Researcher: The binder covers a short helix and its flanking loops near the C-terminal end of the target, a leucine-rich repeat domain-containing protein from Prevotella.

Target sequence: MPQTVKQVSDYAFRDCNIEKFVFADRLTAIGQCAFYNSKVKEVVLPSTLKQLPSGLFQKCSSLTTVRLGKAIELLPEYVFDGCPVSDIYISAPVPPVCYSNTFATTISNFTSTCCVHVPRGRKAYYRANRQWAVFETIVDDI

Starting three-helix minibinder: SAMAEMDAFIKRIVAENKSMGEFEAAQKRFYAVLDKQPLSDKMKKEQREWLLKVKADFRDDLRAAQ

In silico complex, binder last:
Amino acid sequence: MPQTVKQVSDYAFRDCNIEKFVFADRLTAIGQCAFYNSKVKEVVLPSTLKQLPSGLFQKCSSLTTVRLGKAIELLPEYVFDGCPVSDIYISAPVPPVCYSNTFATTISNFTSTCCVHVPRGRKAYYRANRQWAVFETIVDDI
Amino acid sequence: SAMAEMDAFIKRIVAENKSMGEFEAAQKRFYAVLDKQPLSDKMKKEQREWLLKVKADFRDDLRAAQ
Repeated sequence: MPQTVKQVSDYAFRDCNIEKFVFADRLTAIGQCAFYNSKVKEVVLPSTLKQLPSGLFQKCSSLTTVRLGKAIELLPEYVFDGCPVSDIYISAPVPPVCYSNTFATTISNFTSTCCVHVPRGRKAYYRANRQWAVFETIVDDI
Repeated sequence: SAMAEMDAFIKRIVAENKSMGEFEAAQKRFYAVLDKQPLSDKMKKEQREWLLKVKADFRDDLRAAQ
């Protein structure tokens, strides 16, 4: 995507076939469900983005790798619902807010099969956060 | 609540990279508060297990900082 893009509308990449998507780093707004039901496998979010929109990757049944920026503060509902994410990289030193329905709307193994990668020395801070403590594997390899 | 205060205390210790000795003192206080709560044995066990995971990660974080 061009580096000058500042906004992505709701559902803009719905059903798209792009496998690796790198968001423009100057992006200030991403629409609700922008990648709904896409075939994306790996995504790289902008380093300055503080919040994701609801349902951003909902039903992305090929999505395995997510890289969040250092400014991330909020992962709202449905963002990874229906996603087989195996690795989430969070460069934020402070755990972002998330909800149980961020990752799944039904019973799932998401938090037992997804590895959360956090900055060096930040494992305990993430583990002490009750929303992130439900993840079986947290590693501090960033 | 008393449990929320203990949660905040644990979070502060790990966020500020205090010592394992300070963590263990907070752990003792956490257990004392937990034992007085009107919670089931299963729920108390889950709280103790959570704190042990935090402790293990904190030990690793402190070793990584050396």

How do they meet?

Modeller: The binder's first and third helices lie against a largely basic patch that includes Lys123, Ala124, Tyr125, Arg127, Ala128 and Arg130. Residues numbered 120 and above are the target's, and all others are the binder's. The structures and effects on binding all come from computation, not experiment.

Researcher: Take Trp50Tyr+Asp61Tyr, both in the third helix. Trp50 rests on Ala128 and Arg130 and hydrogen-bonds to the Arg127 backbone. Asp61 touches Gly121 and Lys123 and hydrogen-bonds to the backbone of Lys123 and Ala124. Is binding predicted to drop?

Modeller: Yes, sharply, and the variant has no reliable placement on the target. Both backbone anchors are probably disturbed, though their effects can't be separated here.

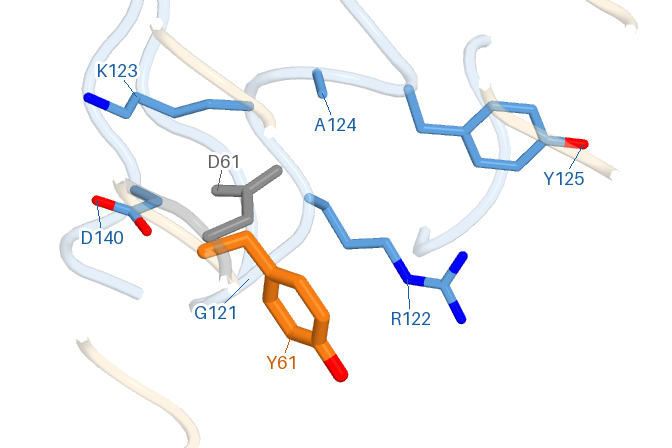
Asp61Tyr, laid onto the earlier pose near Gly121, Lys123 and Ala124, with the old side chain gray, the new one orange and target residues blue. The close-ups each come from a single predicted structure, whose polar contacts are dashed; the text goes by what most predictions agree on, which may be fewer bonds.

Researcher: Ala15, in the first helix, touches Tyr125, and Asp61 holds the target backbone. Does Ala15Leu+Asp61Glu make a better or a worse binder?

Modeller: Neither; predicted binding stays comparable. Leu15 still meets Tyr125, which Lys11 now also touches, and Glu61 keeps the backbone hydrogen bonds. The pair seems to preserve the same interactions, and the starting design remains the running best.

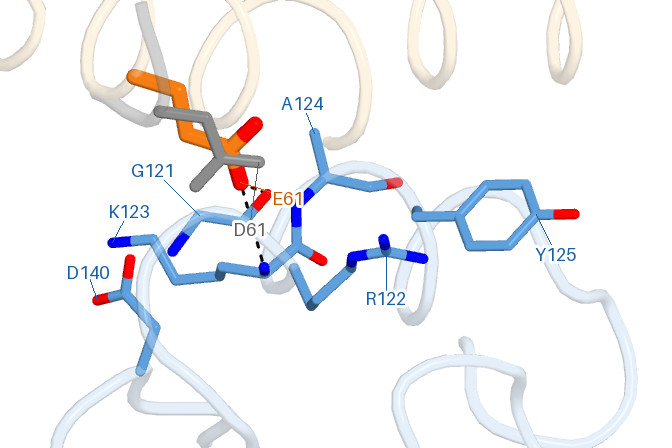
Asp61Glu beside Gly121, Lys123, Ala124 and Asp140.

Researcher: Lys11, in the first helix, rests on Ala128. Asp57, in the third, touches Ala124 and forms salt bridges with Lys123 and Arg127. How is binding affected by Lys11His+Asp57Leu?

Modeller: Very negatively in the prediction, with no dependable bound structure. Leucine cannot pair with those positive side chains, which is a plausible cause, but His11 may contribute.

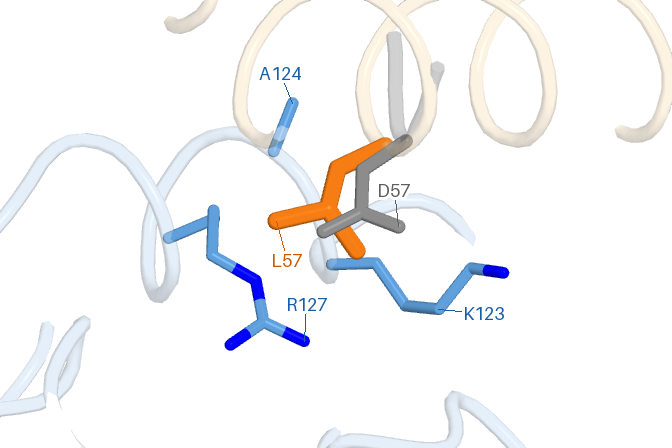
Asp57Leu, laid onto the earlier pose near Lys123, Ala124 and Arg127.

Researcher: Tell me whether Lys11Glu, replacing that lysine on Ala128, gains or loses affinity.

Modeller: It gains predicted affinity and becomes the running best. Glu11 lies against Tyr125, while Asp57 loses its packing on Arg127. No new salt bridge appears, so the benefit may come from swapping a positive charge for a negative one near a basic surface.

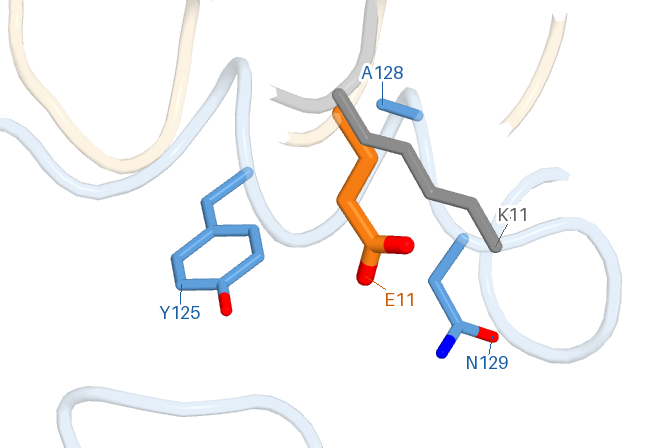
Lys11Glu beside Tyr125, Ala128 and Asn129.

Researcher: Phe30, in the second helix, grazes Arg130. Asp57 now touches Lys123 and Ala124 and pairs with Arg127. Does Phe30Tyr+Asp57Asn outperform the running best?

Modeller: No, it is predicted to underperform badly, with no convincing docked arrangement. Asparagine keeps aspartate's size but lacks its charge. As with leucine, that suggests the charge matters, although both rounds include another substitution.

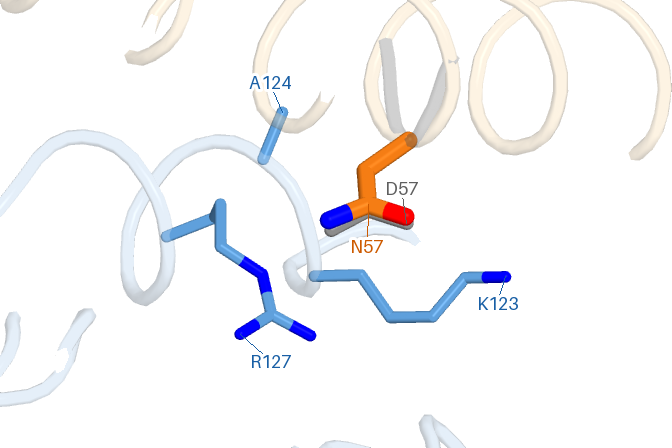
Asp57Asn, laid onto the earlier pose near Lys123, Ala124 and Arg127.

Researcher: Gln37 sits in a loop and makes no lasting target contact. Assume Gln37Met is introduced. Is binding predicted to drop?

Modeller: Yes, steeply, and where the binder sits becomes uncertain. The contacts don't explain this; an effect on the binder's own fold is only a guess.

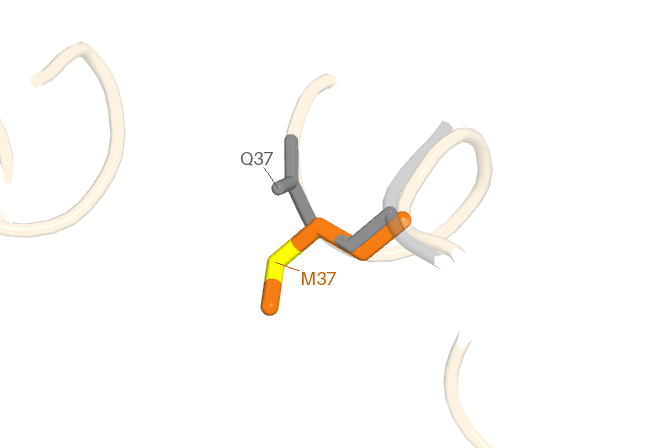
Gln37Met, with no target residue close enough to draw.

Researcher: Gln47, in the third helix, hydrogen-bonds to Arg130. Is Gln47Leu a better or a worse binder?

Modeller: A much worse one, by prediction. Leu47 only brushes Arg130 and cannot hydrogen-bond to it. A purely hydrophobic side chain probably suits that charged neighbour poorly.

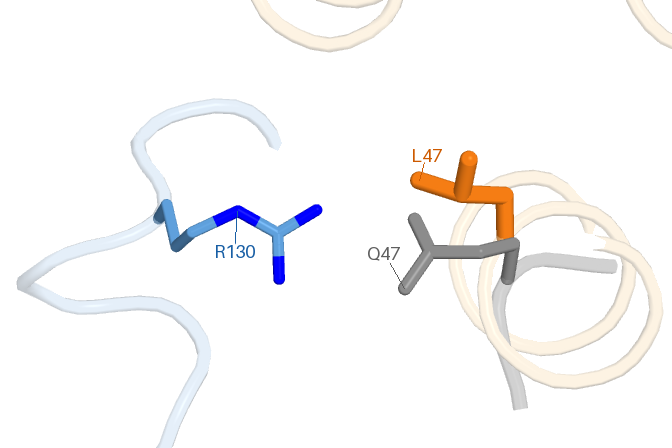
Gln47Leu beside Arg130.

Researcher: Gln27, in the second helix, and Met43, in the third, have no persistent target contacts. What does Gln27Glu+Met43Glu do to binding?

Modeller: It improves predicted binding, and both substitutions join Lys11Glu in the running best. Neither glutamate engages the target, and Lys53 now lies near the like-charged Arg127, so contacts don't account for the gain. Extra negative charge may complement the basic patch from a distance.

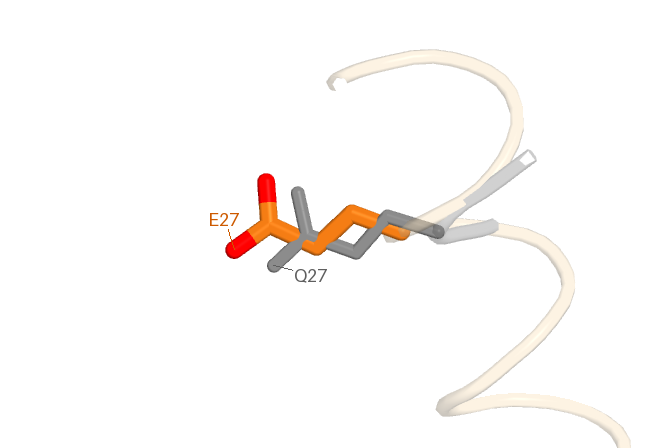
Gln27Glu, with no target residue within drawing range.

Researcher: Phe9, in the first helix, and Tyr31, in the second, also lack regular target contacts. Does Phe9Met+Tyr31Asn gain or lose affinity?

Modeller: It gains, according to the model, and both substitutions are carried forward. The new side chains stay off the interface, but Ile10 and Val14 now rest on Ala128, and Trp50 reaches Ala133. Glu11 and Ala15 ease off Tyr125, and Gln47 loses its hydrogen bond to Arg130. Perhaps the pair changes how the helices settle, seating the hydrophobic residues better.

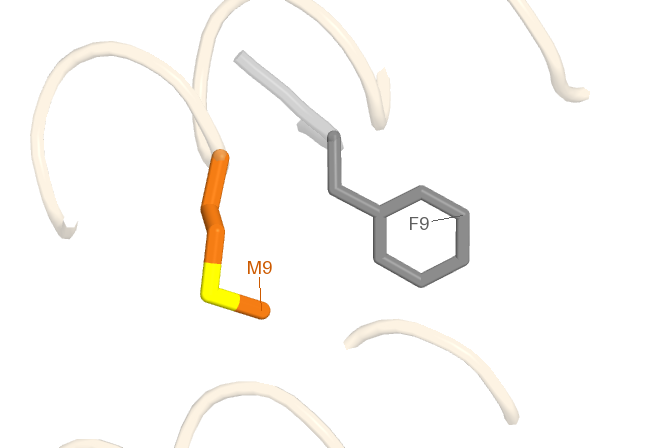
Phe9Met, with no target residue near enough to show.

Researcher: Asp61 now lies along Gly121, Arg122 and Lys123, keeps its backbone hydrogen bonds and sits near the like-charged Asp140. Does Asp61Tyr alone outperform the running best?

Modeller: No, its predicted binding is far weaker. Tyr61 touches only Gly121, and the backbone bonds vanish. Glu11, Ala15 and Gln47 regain earlier contacts, but Ile10, Trp50 and Phe58 lose packing. Aspartate probably caps the start of the target helix by accepting hydrogen bonds from its exposed backbone amides, a job that a bulky ring does poorly.

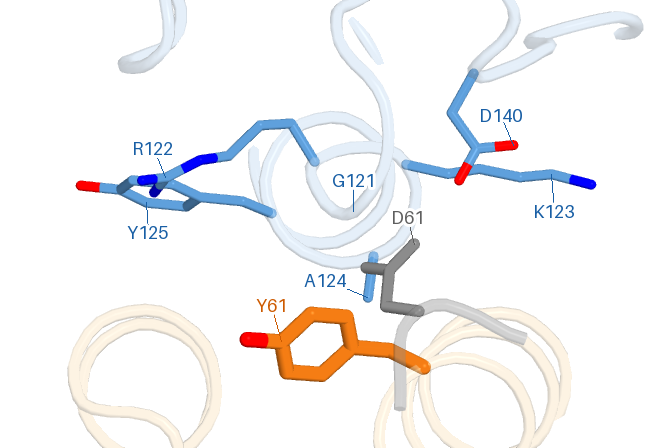
Asp61Tyr beside Gly121, Arg122, Lys123 and Ala124.

Researcher: Lys36, in the second helix, has no stable target contact, and Gln47 now just skims Arg130. With Lys36Arg+Gln47Tyr, is binding predicted to drop?

Modeller: No, it is predicted to stay level, and the running best stands. Arg36 remains off the interface, while Tyr47 hydrogen-bonds to Arg130. That bond appears optional here; tyrosine may be tolerated because, unlike leucine, it has a polar tip.

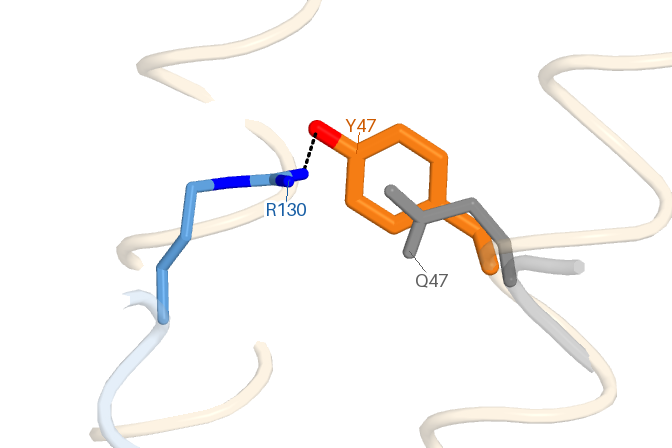
Gln47Tyr beside Arg130.

Researcher: Ala15 now only grazes Tyr125, while Asp61 bonds to the start of the target helix. Is Ala15Asp+Asp61Gly a better or a worse binder?

Modeller: A far worse binder in the model. Asp15 touches Tyr125 and forms a salt bridge with Arg122, and Gln47 bonds to Arg130 again. But Gly61 has no lasting contact, Ile10 and Val14 leave Ala128, and Trp50 leaves Ala133. Losing the cap likely outweighs the new charge pair, and glycine may also loosen the binder's helix.

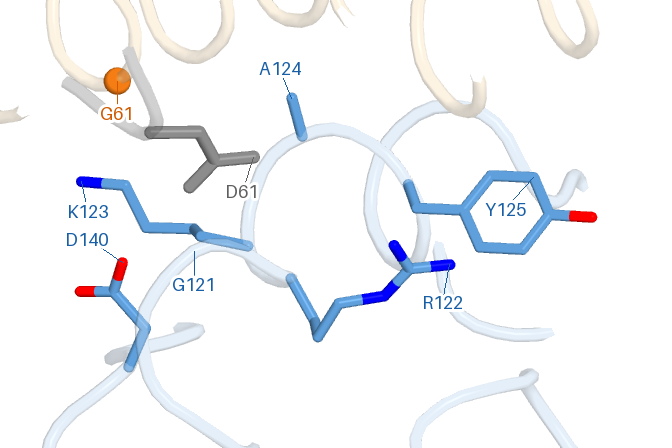
Asp61Gly near Gly121, Lys123 and Ala124.

Researcher: Asp7, in the first helix, lies against Arg130 in a salt bridge. Ala64, near the end of the third, touches Arg120 and hydrogen-bonds to it through its backbone. How does Asp7Gly+Ala64Leu affect binding?

Modeller: Predicted binding suffers greatly. Gly7 hardly reaches Arg130, and Leu64 touches Arg120 without the hydrogen bond. Ile10, Trp50 and Asp60 also lose packing. Polar links disappear at both ends of the interface, and either loss could be responsible.

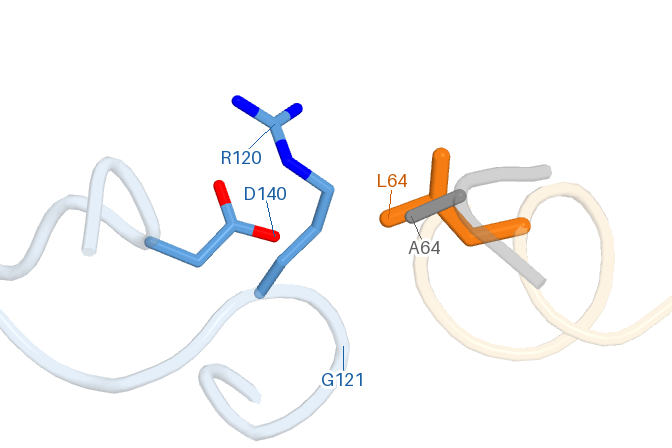
Ala64Leu beside Arg120, Gly121 and Asp140.

Researcher: Met3, early in the first helix, brushes Arg130, and Asp61 holds the Lys123 and Ala124 backbone near Asp140. Tell me whether Met3Glu+Asp61Asn gains or loses affinity.

Modeller: It loses a great deal of predicted affinity. Glu3 forms a salt bridge with Arg130, and Asn61 hydrogen-bonds to Asp140. However, Asn61 keeps its backbone bond only to Ala124, and Asp60 stops packing on Lys123. A neutral amide is probably a poorer cap than a carboxylate, though the pair leaves that unproven.

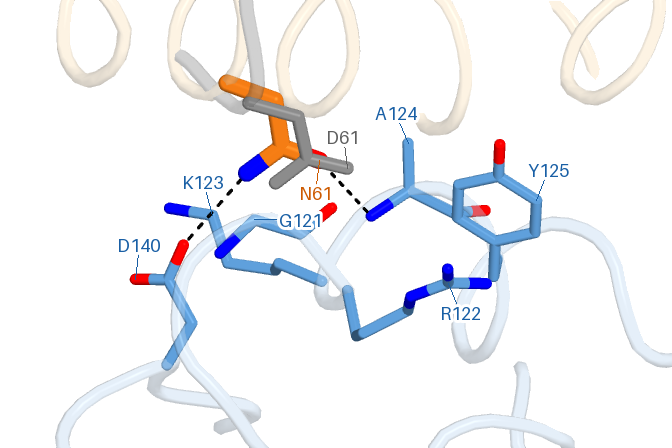
Asp61Asn beside Gly121, Lys123, Ala124 and Asp140.

Researcher: Does Asp61Glu alone, lengthening that backbone-bound side chain, outperform the running best?

Modeller: No, it is expected to underperform by a wide margin. Glu61 hydrogen-bonds to the backbone of Arg122, Lys123 and Ala124, and Trp50 and Asp57 gain contacts, while packing is lost between position 61 and Arg122 and between Asp60 and Lys123. That doesn't readily explain so large a fall. Glutamate was tolerated alongside Ala15Leu in the starting design, so its extra length may matter only in some settings.

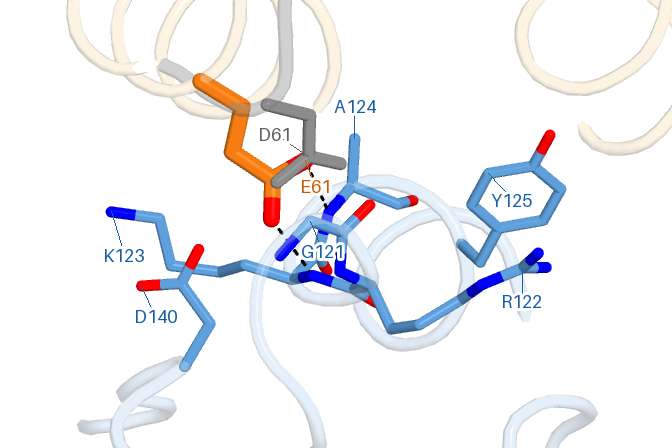
Asp61Glu beside Arg122, Lys123, Ala124 and Asp140.

Researcher: Trp50 bonds to the Arg127 backbone and covers Ala128, Arg130 and Ala133. Asp60, also in the third helix, forms a salt bridge with Lys123. Assume Trp50Asn+Asp60Met is introduced. Is binding predicted to drop?

Modeller: Yes, heavily, and no trustworthy complex emerges. Asparagine lacks tryptophan's broad ring and methionine lacks a charge, so either could be the cause.

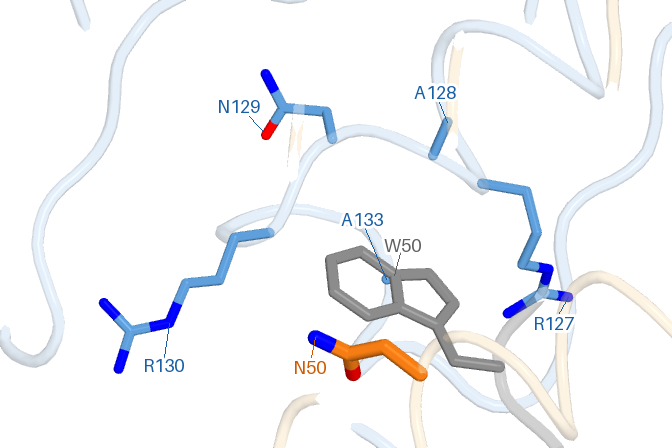
Trp50Asn, laid onto the earlier pose near Arg127, Ala128, Arg130 and Ala133.

Researcher: With Asp7 paired to Arg130 and Ala64 against Arg120, does Asp7Ala+Ala64Gln make a better or a worse binder?

Modeller: A considerably worse one, as computed. Ala7 touches Arg130 without a salt bridge, and Gln64 trades Arg120 for a hydrogen bond to Asp140. Asp57 loses its salt bridge to Lys123, and Ile10 and Trp50 lose packing. Again both ends seem weakened, with neither substitution isolated.

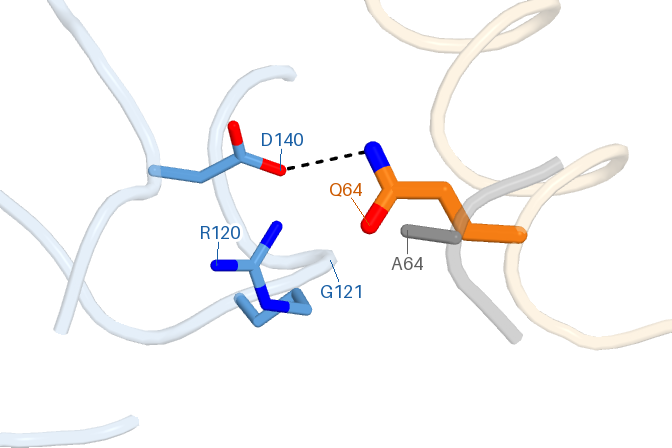
Ala64Gln beside Arg120, Gly121 and Asp140.

Researcher: Which design is best overall?

Modeller: The one carrying Phe9Met+Lys11Glu+Gln27Glu+Tyr31Asn+Met43Glu. It is predicted to bind far better than the start, with a confidently modelled interface, although none of those substituted residues holds a steady target contact in it.

Final sequence: SAMAEMDAMIERIVAENKSMGEFEAAEKRFNAVLDKQPLSDKEKKEQREWLLKVKADFRDDLRAAQ

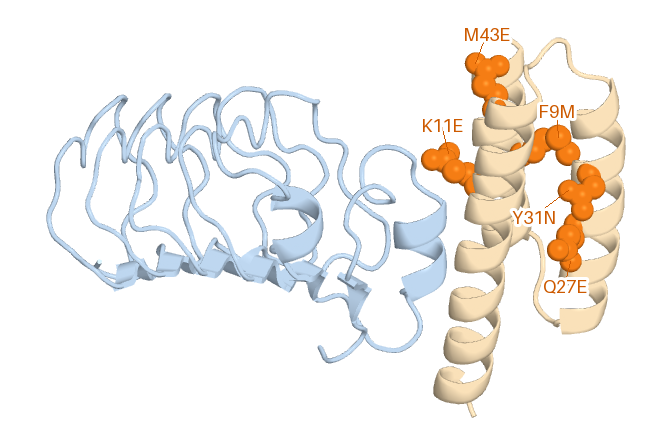
The whole final complex, with the target pale blue, the binder pale orange and side chains that differ from the start as orange spheres.

Researcher: What does this target want from a binder?

Modeller: The predictions favor a hydrophobic centre ringed by acids. Ile10, Val14, Val54 and Phe58 cover the target's Ala124 and Ala128, while Trp50 supplies a broad ring and a hydrogen bond to the Arg127 backbone. Asp7 pairs with Arg130, Asp57 with Lys123 and Arg127, and Asp60 with Lys123, and the small Ala64 sits against Arg120. Support for Trp50, Ala64 and these acids comes from contacts and paired substitutions. The clearest preference is for a short carboxylate at position 61, capping the target helix.

Beyond that, the predictions favor glutamate over lysine at position 11, a side chain with a polar tip at 47, and possibly more negative charge away from the interface. They argue against methionine at 37, against lengthening or neutralizing Asp61, and against giving up its backbone bonds for a new salt bridge at the edge.